Designing a nanobody against a cupin barrel protein

The target is the Cupin 2 conserved barrel domain protein from Desulfocurvibacter africanus.

Target sequence: MSESQEKASSRPGPSRKIVVLEDSFRVTEMTLPPGGEVRPHRHTWMTDVFYGLAGELLLKVEGQEAFRLACGASAEVRPGLLHGARNVGADEGRFLLVQHGGRYDFVEPSEDMAE

Starting nanobody, numbered sequentially along the chain: QVQLQESGGGLVQAGGSLRLSCAASGGTFSKYAFAWFRQAPGKAREFAAGIRRSGSSTDYEDSVKGRFTISRDNAKNTMYLQMNSLKPEDTAVYYCAAVKGGGSGQFGEEYEYSYWGKGTQVTVSS

Structure prediction before any mutation:
């Protein structure tokens, strides 16, 4: 079925507004349109802190139950853990992403194995 | 900790060609995506070309498509930018940039890259 359908079409990604950008500390305001997604990935060194601002956002972290990132809610993702986010609502979703504790990277699961 | 060193810049007449090199050390080269950014005098630094880890996925700023080719040689830990049909507006300092993994999909954005070279000057005369 959709044997290749998910490959041929992808959910829209986030847009970003940079608030702070330093070597080991980054703060961005992330916006996800309805149905939007931050694809599953991990950071080798950085800790991510998600702080909900608007919309119905679902945060998925390896080894944990899915988390509703409501306005004012927060969650931490330690380095190495696979995680992603989705906007499961009908309206624009927004969150603040604080990244700290190391150098930025973005490692998808398939990159580690397919290469 | 990855370190990047550009080379191959210089003075060339319009219509000419140059090949830039970016040698990388201190990491596993094949785990990184790379890009070239350039900064013309008095302007912001801007994306020119990028290449993903596998080398099969590349992207180019519109003004250089068809003239510039980015490539990588994992055996030599080096990324290249072949620049053909050069124009005076290509005059800039060219920077090599790198990030571990493939980046979040914002291939042409400076914030996607964690390691930067010191740059190499390219000057294209009329």
């Amino acid at each position: 079925m959709s044997e290749s359908q998910e490959k041929a079409s992808s959910r829209p990604g986030p847009s970003r507004k940079i608030v702070v950008l330093e070597d080991s500390f980054r703060v961005t305001e992330m916006t996800l349109p309805p149905g939007g997604e931050v694809r599953p990935h991990r950071h080798t060194w950085m800790t991510d802190v998600f702080y909900g601002l608007a919309g119905e956002l679902l945060l998925k972290v390896e080894g944990q139950e899915a988390f509703r990132l409501a306005c004012g809610a927060s969650a931490e993702v330690r380095p190495g853990l696979l995680h992603g986010a989705r906007n499961v609502g009908a309206d624009e979703g927004r969150f603040l992403l604080v990244q700290h504790g190391g150098r930025y990277d973005f490692v998808e699961p398939s990159e580690d194995m397919a290469e | 900790q990855v370190q990047l060193q550009e080379s191959g810049g210089g003075l060339v007449q319009a219509g000419g060609s140059l090949r830039l090199s970016c040698a990388a050390s201190g990491g596993t080269f094949s785990k990184y995506a790379f890009a070239w950014f350039r900064q013309a005098p008095g302007k912001a630094r801007e994306f020119a070309a990028g290449i993903r880890r596998s080398g099969s996925s590349t992207d180019y700023e519109d003004s250089v498509k068809g003239r510039f080719t980015i490539s990588r040689d994992n055996a030599k830990n080096t990324m290249y930018l072949q620049m053909n049909s050069l124009k005076p507006e290509d005059t800039a300092v060219y920077y090599c940039a790198a990030v571990k993994g493939g980046g979040s999909g914002q291939f042409g954005e400076e914030y996607e890259y964690s390691y930067w070279g010191k740059g190499t000057q390219v000057t294209v005369s009329s």

All structures and binding effects here are model predictions, and experiments might show something different.

1. Q: What happens if the nanobody's CDR3 loop takes E to I at position 112?

A: A large predicted loss follows. The glutamate only grazes target R16 and Y104, yet with isoleucine the binder cannot be reliably placed. A negative charge near R16 may matter even without close contact. The starting design remains the current lead.

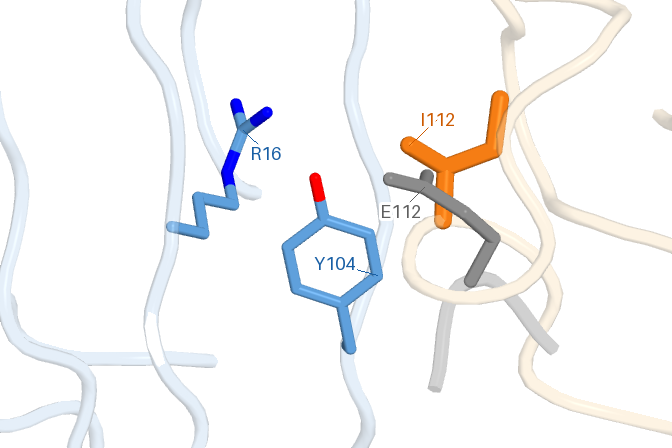
E to I at position 112, with the old side chain gray, the new one orange, and target R16 and Y104 blue. Throughout, dashed lines are the polar contacts of just the one model drawn; the text follows the consensus of the predictions, so the two can differ.

2. Q: What about two CDR3 mutations together, S to G at position 104 and S to A at position 114?

A: The pair is predicted to be neutral and is not kept. Binder S104 gives up a hydrogen bond to target R16 and packing against F106, while binder S114 gives up bonds to target R103 and Y104. A new salt bridge from binder E112 to target R16 may compensate.

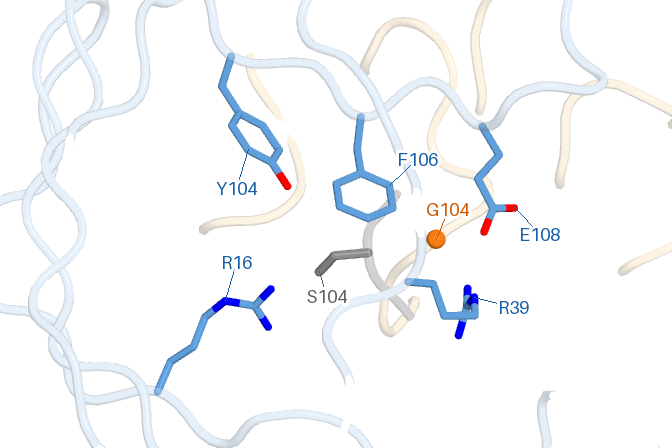
S to G at position 104, with target R16, R39 and F106.

3. Q: How does S to D at position 114 fare, next to target R103?

A: Predicted affinity is far lower. Serine hydrogen-bonds to the backbone of target Y104, whereas aspartate yields no dependable complex. Despite the nearby arginine, a carboxylate may be a poor substitute for a hydroxyl that can donate a hydrogen bond.

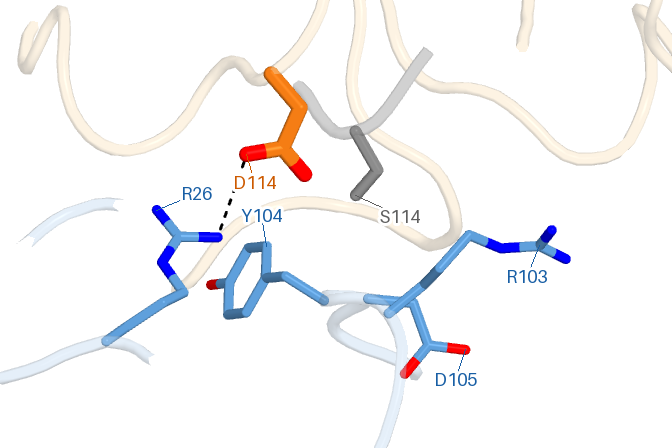
S to D at position 114, with target R26, R103, Y104 and D105.

4. Q: And S to A at position 104, on its own?

A: This is predicted to be harmful. Alanine still rests against target F106 but lacks the hydroxyl that bonds to R16, a plausible cause. Binder K100 also trades contact with target W45 for V107.

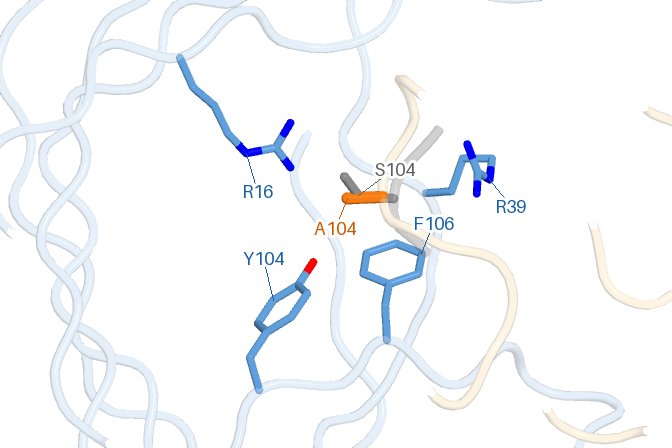
S to A at position 104, with target R16, R39, Y104 and F106.

5. Q: What does V to R at position 99, in CDR3, do?

A: It is predicted to be strongly deleterious. Valine nestles against target Y104 and D105, and with arginine no convincing binding mode emerges. The longer chain may not fit, however attractive the charge on D105.

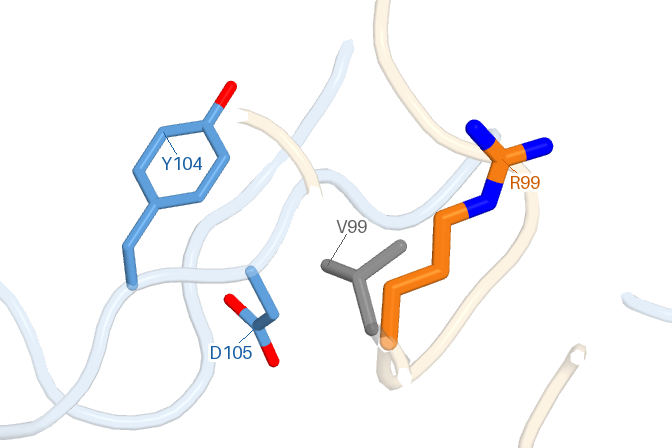
V to R at position 99, with target Y104 and D105.

6. Q: Suppose CDR3 takes K to P at position 100 and Y to S at position 113?

A: The predicted loss is large, and the binder's placement becomes uncertain. Binder K100 lies against target W45 and D105 and pairs backbones with F106, while binder Y113 has no lasting target contact. Proline could disrupt that pairing, but either mutation may be responsible.

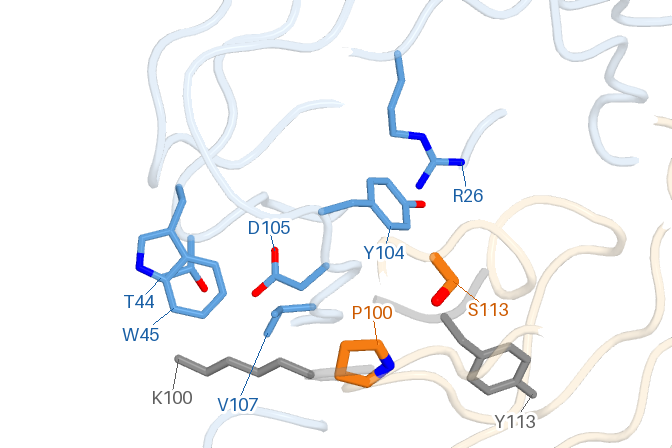
K to P at position 100 and Y to S at position 113, with target R26, W45 and D105.

7. Q: What follows from G to Q at position 103, also in CDR3?

A: Predicted affinity is higher, and this design becomes the current lead. Both glycine and glutamine merely brush target R39 and F106, so the contacts do not explain the gain.

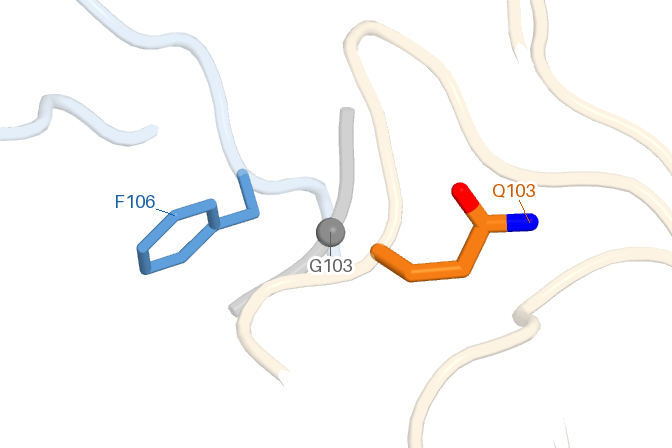
G to Q at position 103, with target F106.

8. Q: Over in CDR2, how does R to W at position 53 fare?

A: It brings a predicted loss. Arginine forms a salt bridge with target E111, whereas uncharged tryptophan finds no stable partner. The binder shifts, and its Y111 gains a hydrogen bond to target R16, apparently too little to replace the charge pair.

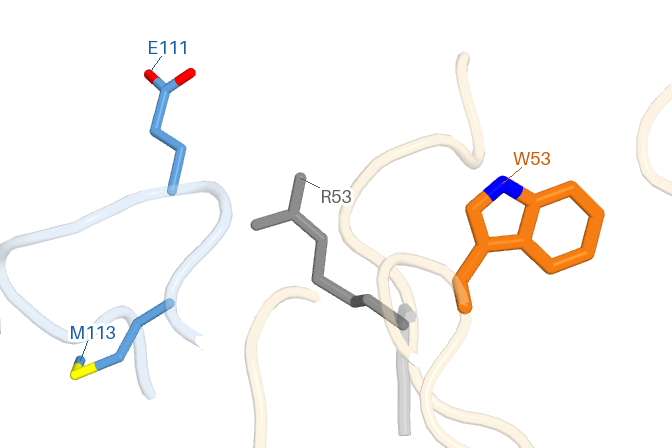
R to W at position 53, with target E111 and M113.

9. Q: What about G to M at position 101 with Y to D at position 115, both in CDR3?

A: Together they are predicted to be very harmful, leaving no trustworthy complex. Binder G101 skims target F106, V107 and E111, and binder Y115 leans on target R103. Crowding by methionine or removal of the aromatic ring could each contribute.

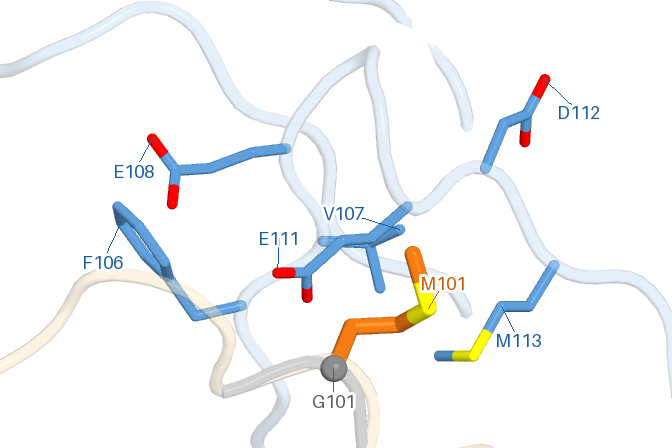
G to M at position 101, laid onto the earlier design's pose, with target F106, V107 and E111.

10. Q: What is the effect of S to T at position 114?

A: Predicted affinity is much lower. Threonine still touches target R103 and Y104 but loses both of serine's hydrogen bonds, perhaps because its extra methyl group spoils a close fit. Binder V99 also loses contact with target D105, though binder Y115 gains a bond to target R103.

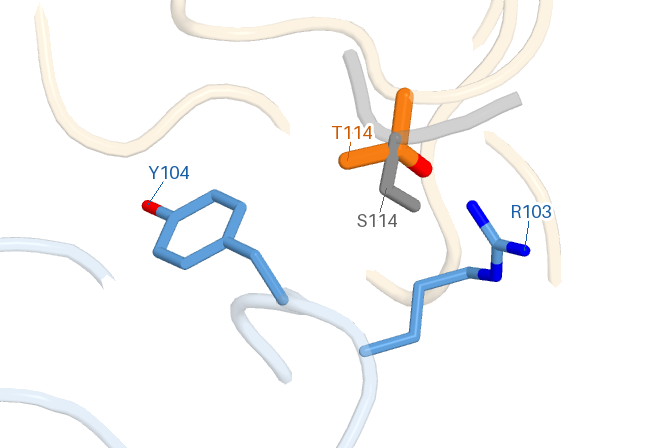
S to T at position 114, with target R103 and Y104.

11. Q: And K to R at position 100?

A: This is predicted to be beneficial, and R100 joins Q103 in the current lead. Arginine preserves lysine's hydrogen bonds to target T44 and F106 and its packing against W45 and D105. It loses contact with target M113 and forms a salt bridge with D105 instead of E115. Its broad, flat charged group may suit this aromatic and acidic patch better.

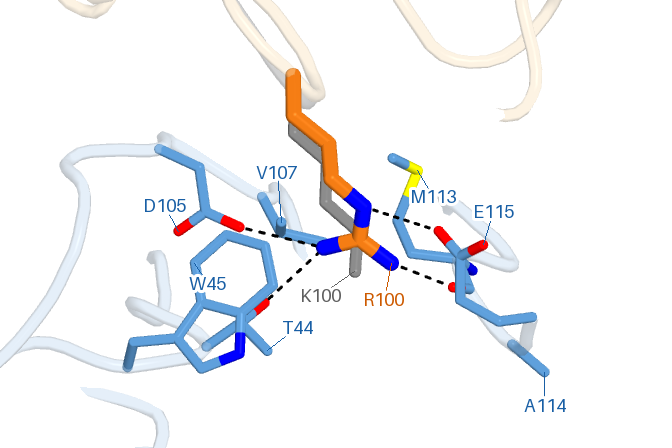
K to R at position 100, with target T44, W45, D105 and E115.

12. Q: What happens with R to K at position 100 plus E to D at position 112?

A: The result is a large predicted loss. Lysine drops the salt bridge to target D105. Aspartate gains one to target R16, but binder S104 loses its hydrogen bonds to target R16 and R39. The drop seems greater than reverting position 100 would explain, suggesting that the shorter acid also costs something.

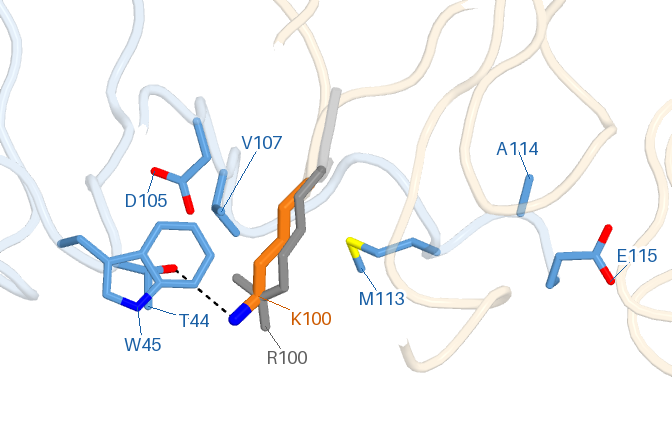
R to K at position 100, with target T44, W45, D105 and E115.

13. Q: How about S to L at position 104?

A: Predicted affinity falls sharply. Serine sits against target F106 and bonds to R16 and, through its own backbone, R39. With leucine the binder finds no reliable placement, probably because the site is too tight and polar.

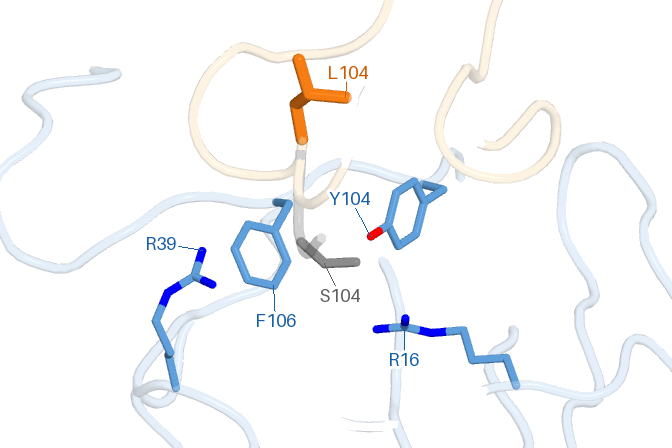
S to L at position 104, laid onto the earlier design's pose, with target R16, R39 and F106.

14. Q: What does S to W at position 114 bring?

A: It is predicted to be highly deleterious. Serine's bonds and packing with target R103 and Y104 give way to an uncertain complex. As with threonine, limited room is a likely reason.

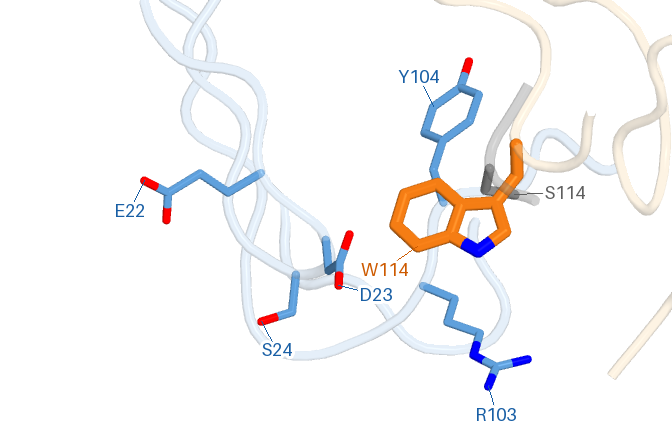
S to W at position 114, with target D23, R103 and Y104.

15. Q: Suppose G to D at position 101 comes with S to V at position 114?

A: Predicted affinity is far lower, with no credible bound arrangement. Aspartate puts an acid where glycine skirts target F106 and E111, and branched valine lacks the hydroxyl that bonds to target Y104. Their effects cannot be separated here.

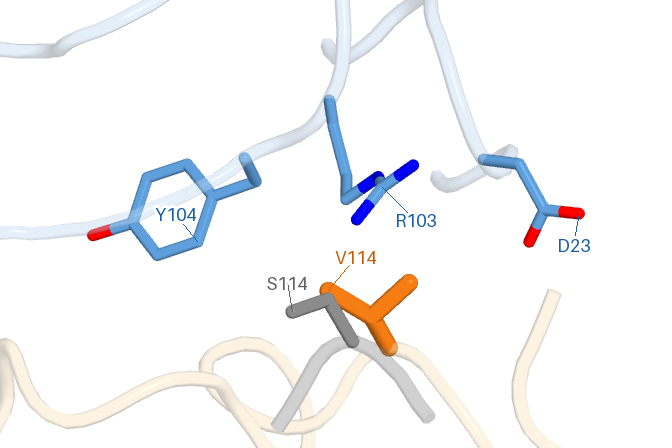
S to V at position 114, with target D23, R103 and Y104.

16. Q: What about S to N at position 57, in CDR2, with Y to I at position 111, in CDR3?

A: The pair gives a predicted gain and is carried into the current lead. Position 57 has no persistent target contact before or after. Isoleucine keeps tyrosine's packing against target R16, I18 and L21 and its backbone bond to R26, and adds packing against R26. Binder E109 and E112 gain salt bridges to target R16, while binder S114 loses packing against target Y104. A compact aliphatic chain may suit this strand surface, though neither mutation is tested alone.

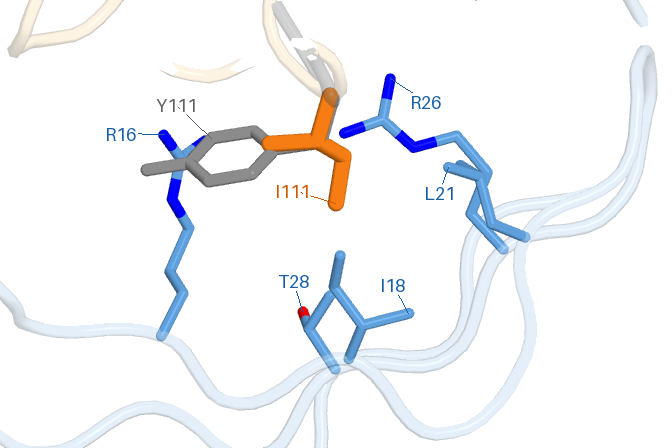
Y to I at position 111, with target R16, I18, L21 and R26.

This last design, carrying N57, R100, Q103 and I111, is the best overall, with a confidently modelled interface and far higher predicted affinity than the start.

Final sequence: QVQLQESGGGLVQAGGSLRLSCAASGGTFSKYAFAWFRQAPGKAREFAAGIRRSGSNTDYEDSVKGRFTISRDNAKNTMYLQMNSLKPEDTAVYYCAAVRGGQSGQFGEEIEYSYWGKGTQVTVSS

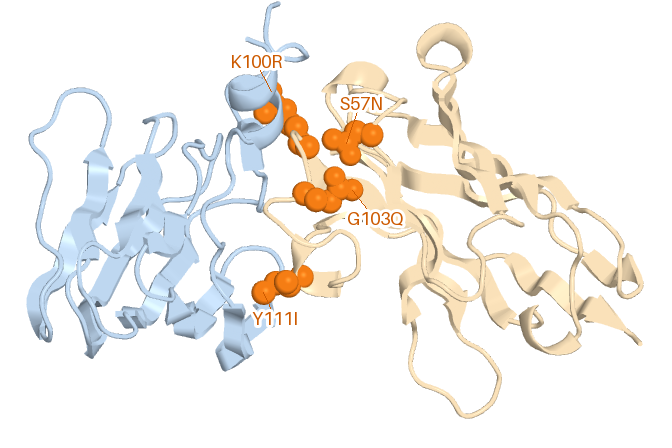
The final complex, with the target pale blue, the binder pale orange and the changed side chains as orange spheres.

The predictions favor a binder whose CDR3 follows the target from R103 to F106, with binder positions 100 and 102 pairing backbones with F106. They prefer valine to arginine at binder position 99, and arginine to lysine at 100, beside target W45 and D105. Binder positions 104 and 114 call for small residues, with serine supplying hydrogen bonds at both.

Around target R16, I18 and L21, the favored design offers a hydrophobic residue at binder position 111, flanked by glutamates at 109 and 112. It also keeps arginine at 53 and, for unclear reasons, glutamine at 103. The predictions argue against bulk at 104, against branched, large or acidic side chains at 114, and against replacing the glutamate at 112 with a hydrophobic residue or, less certainly, a shorter acid.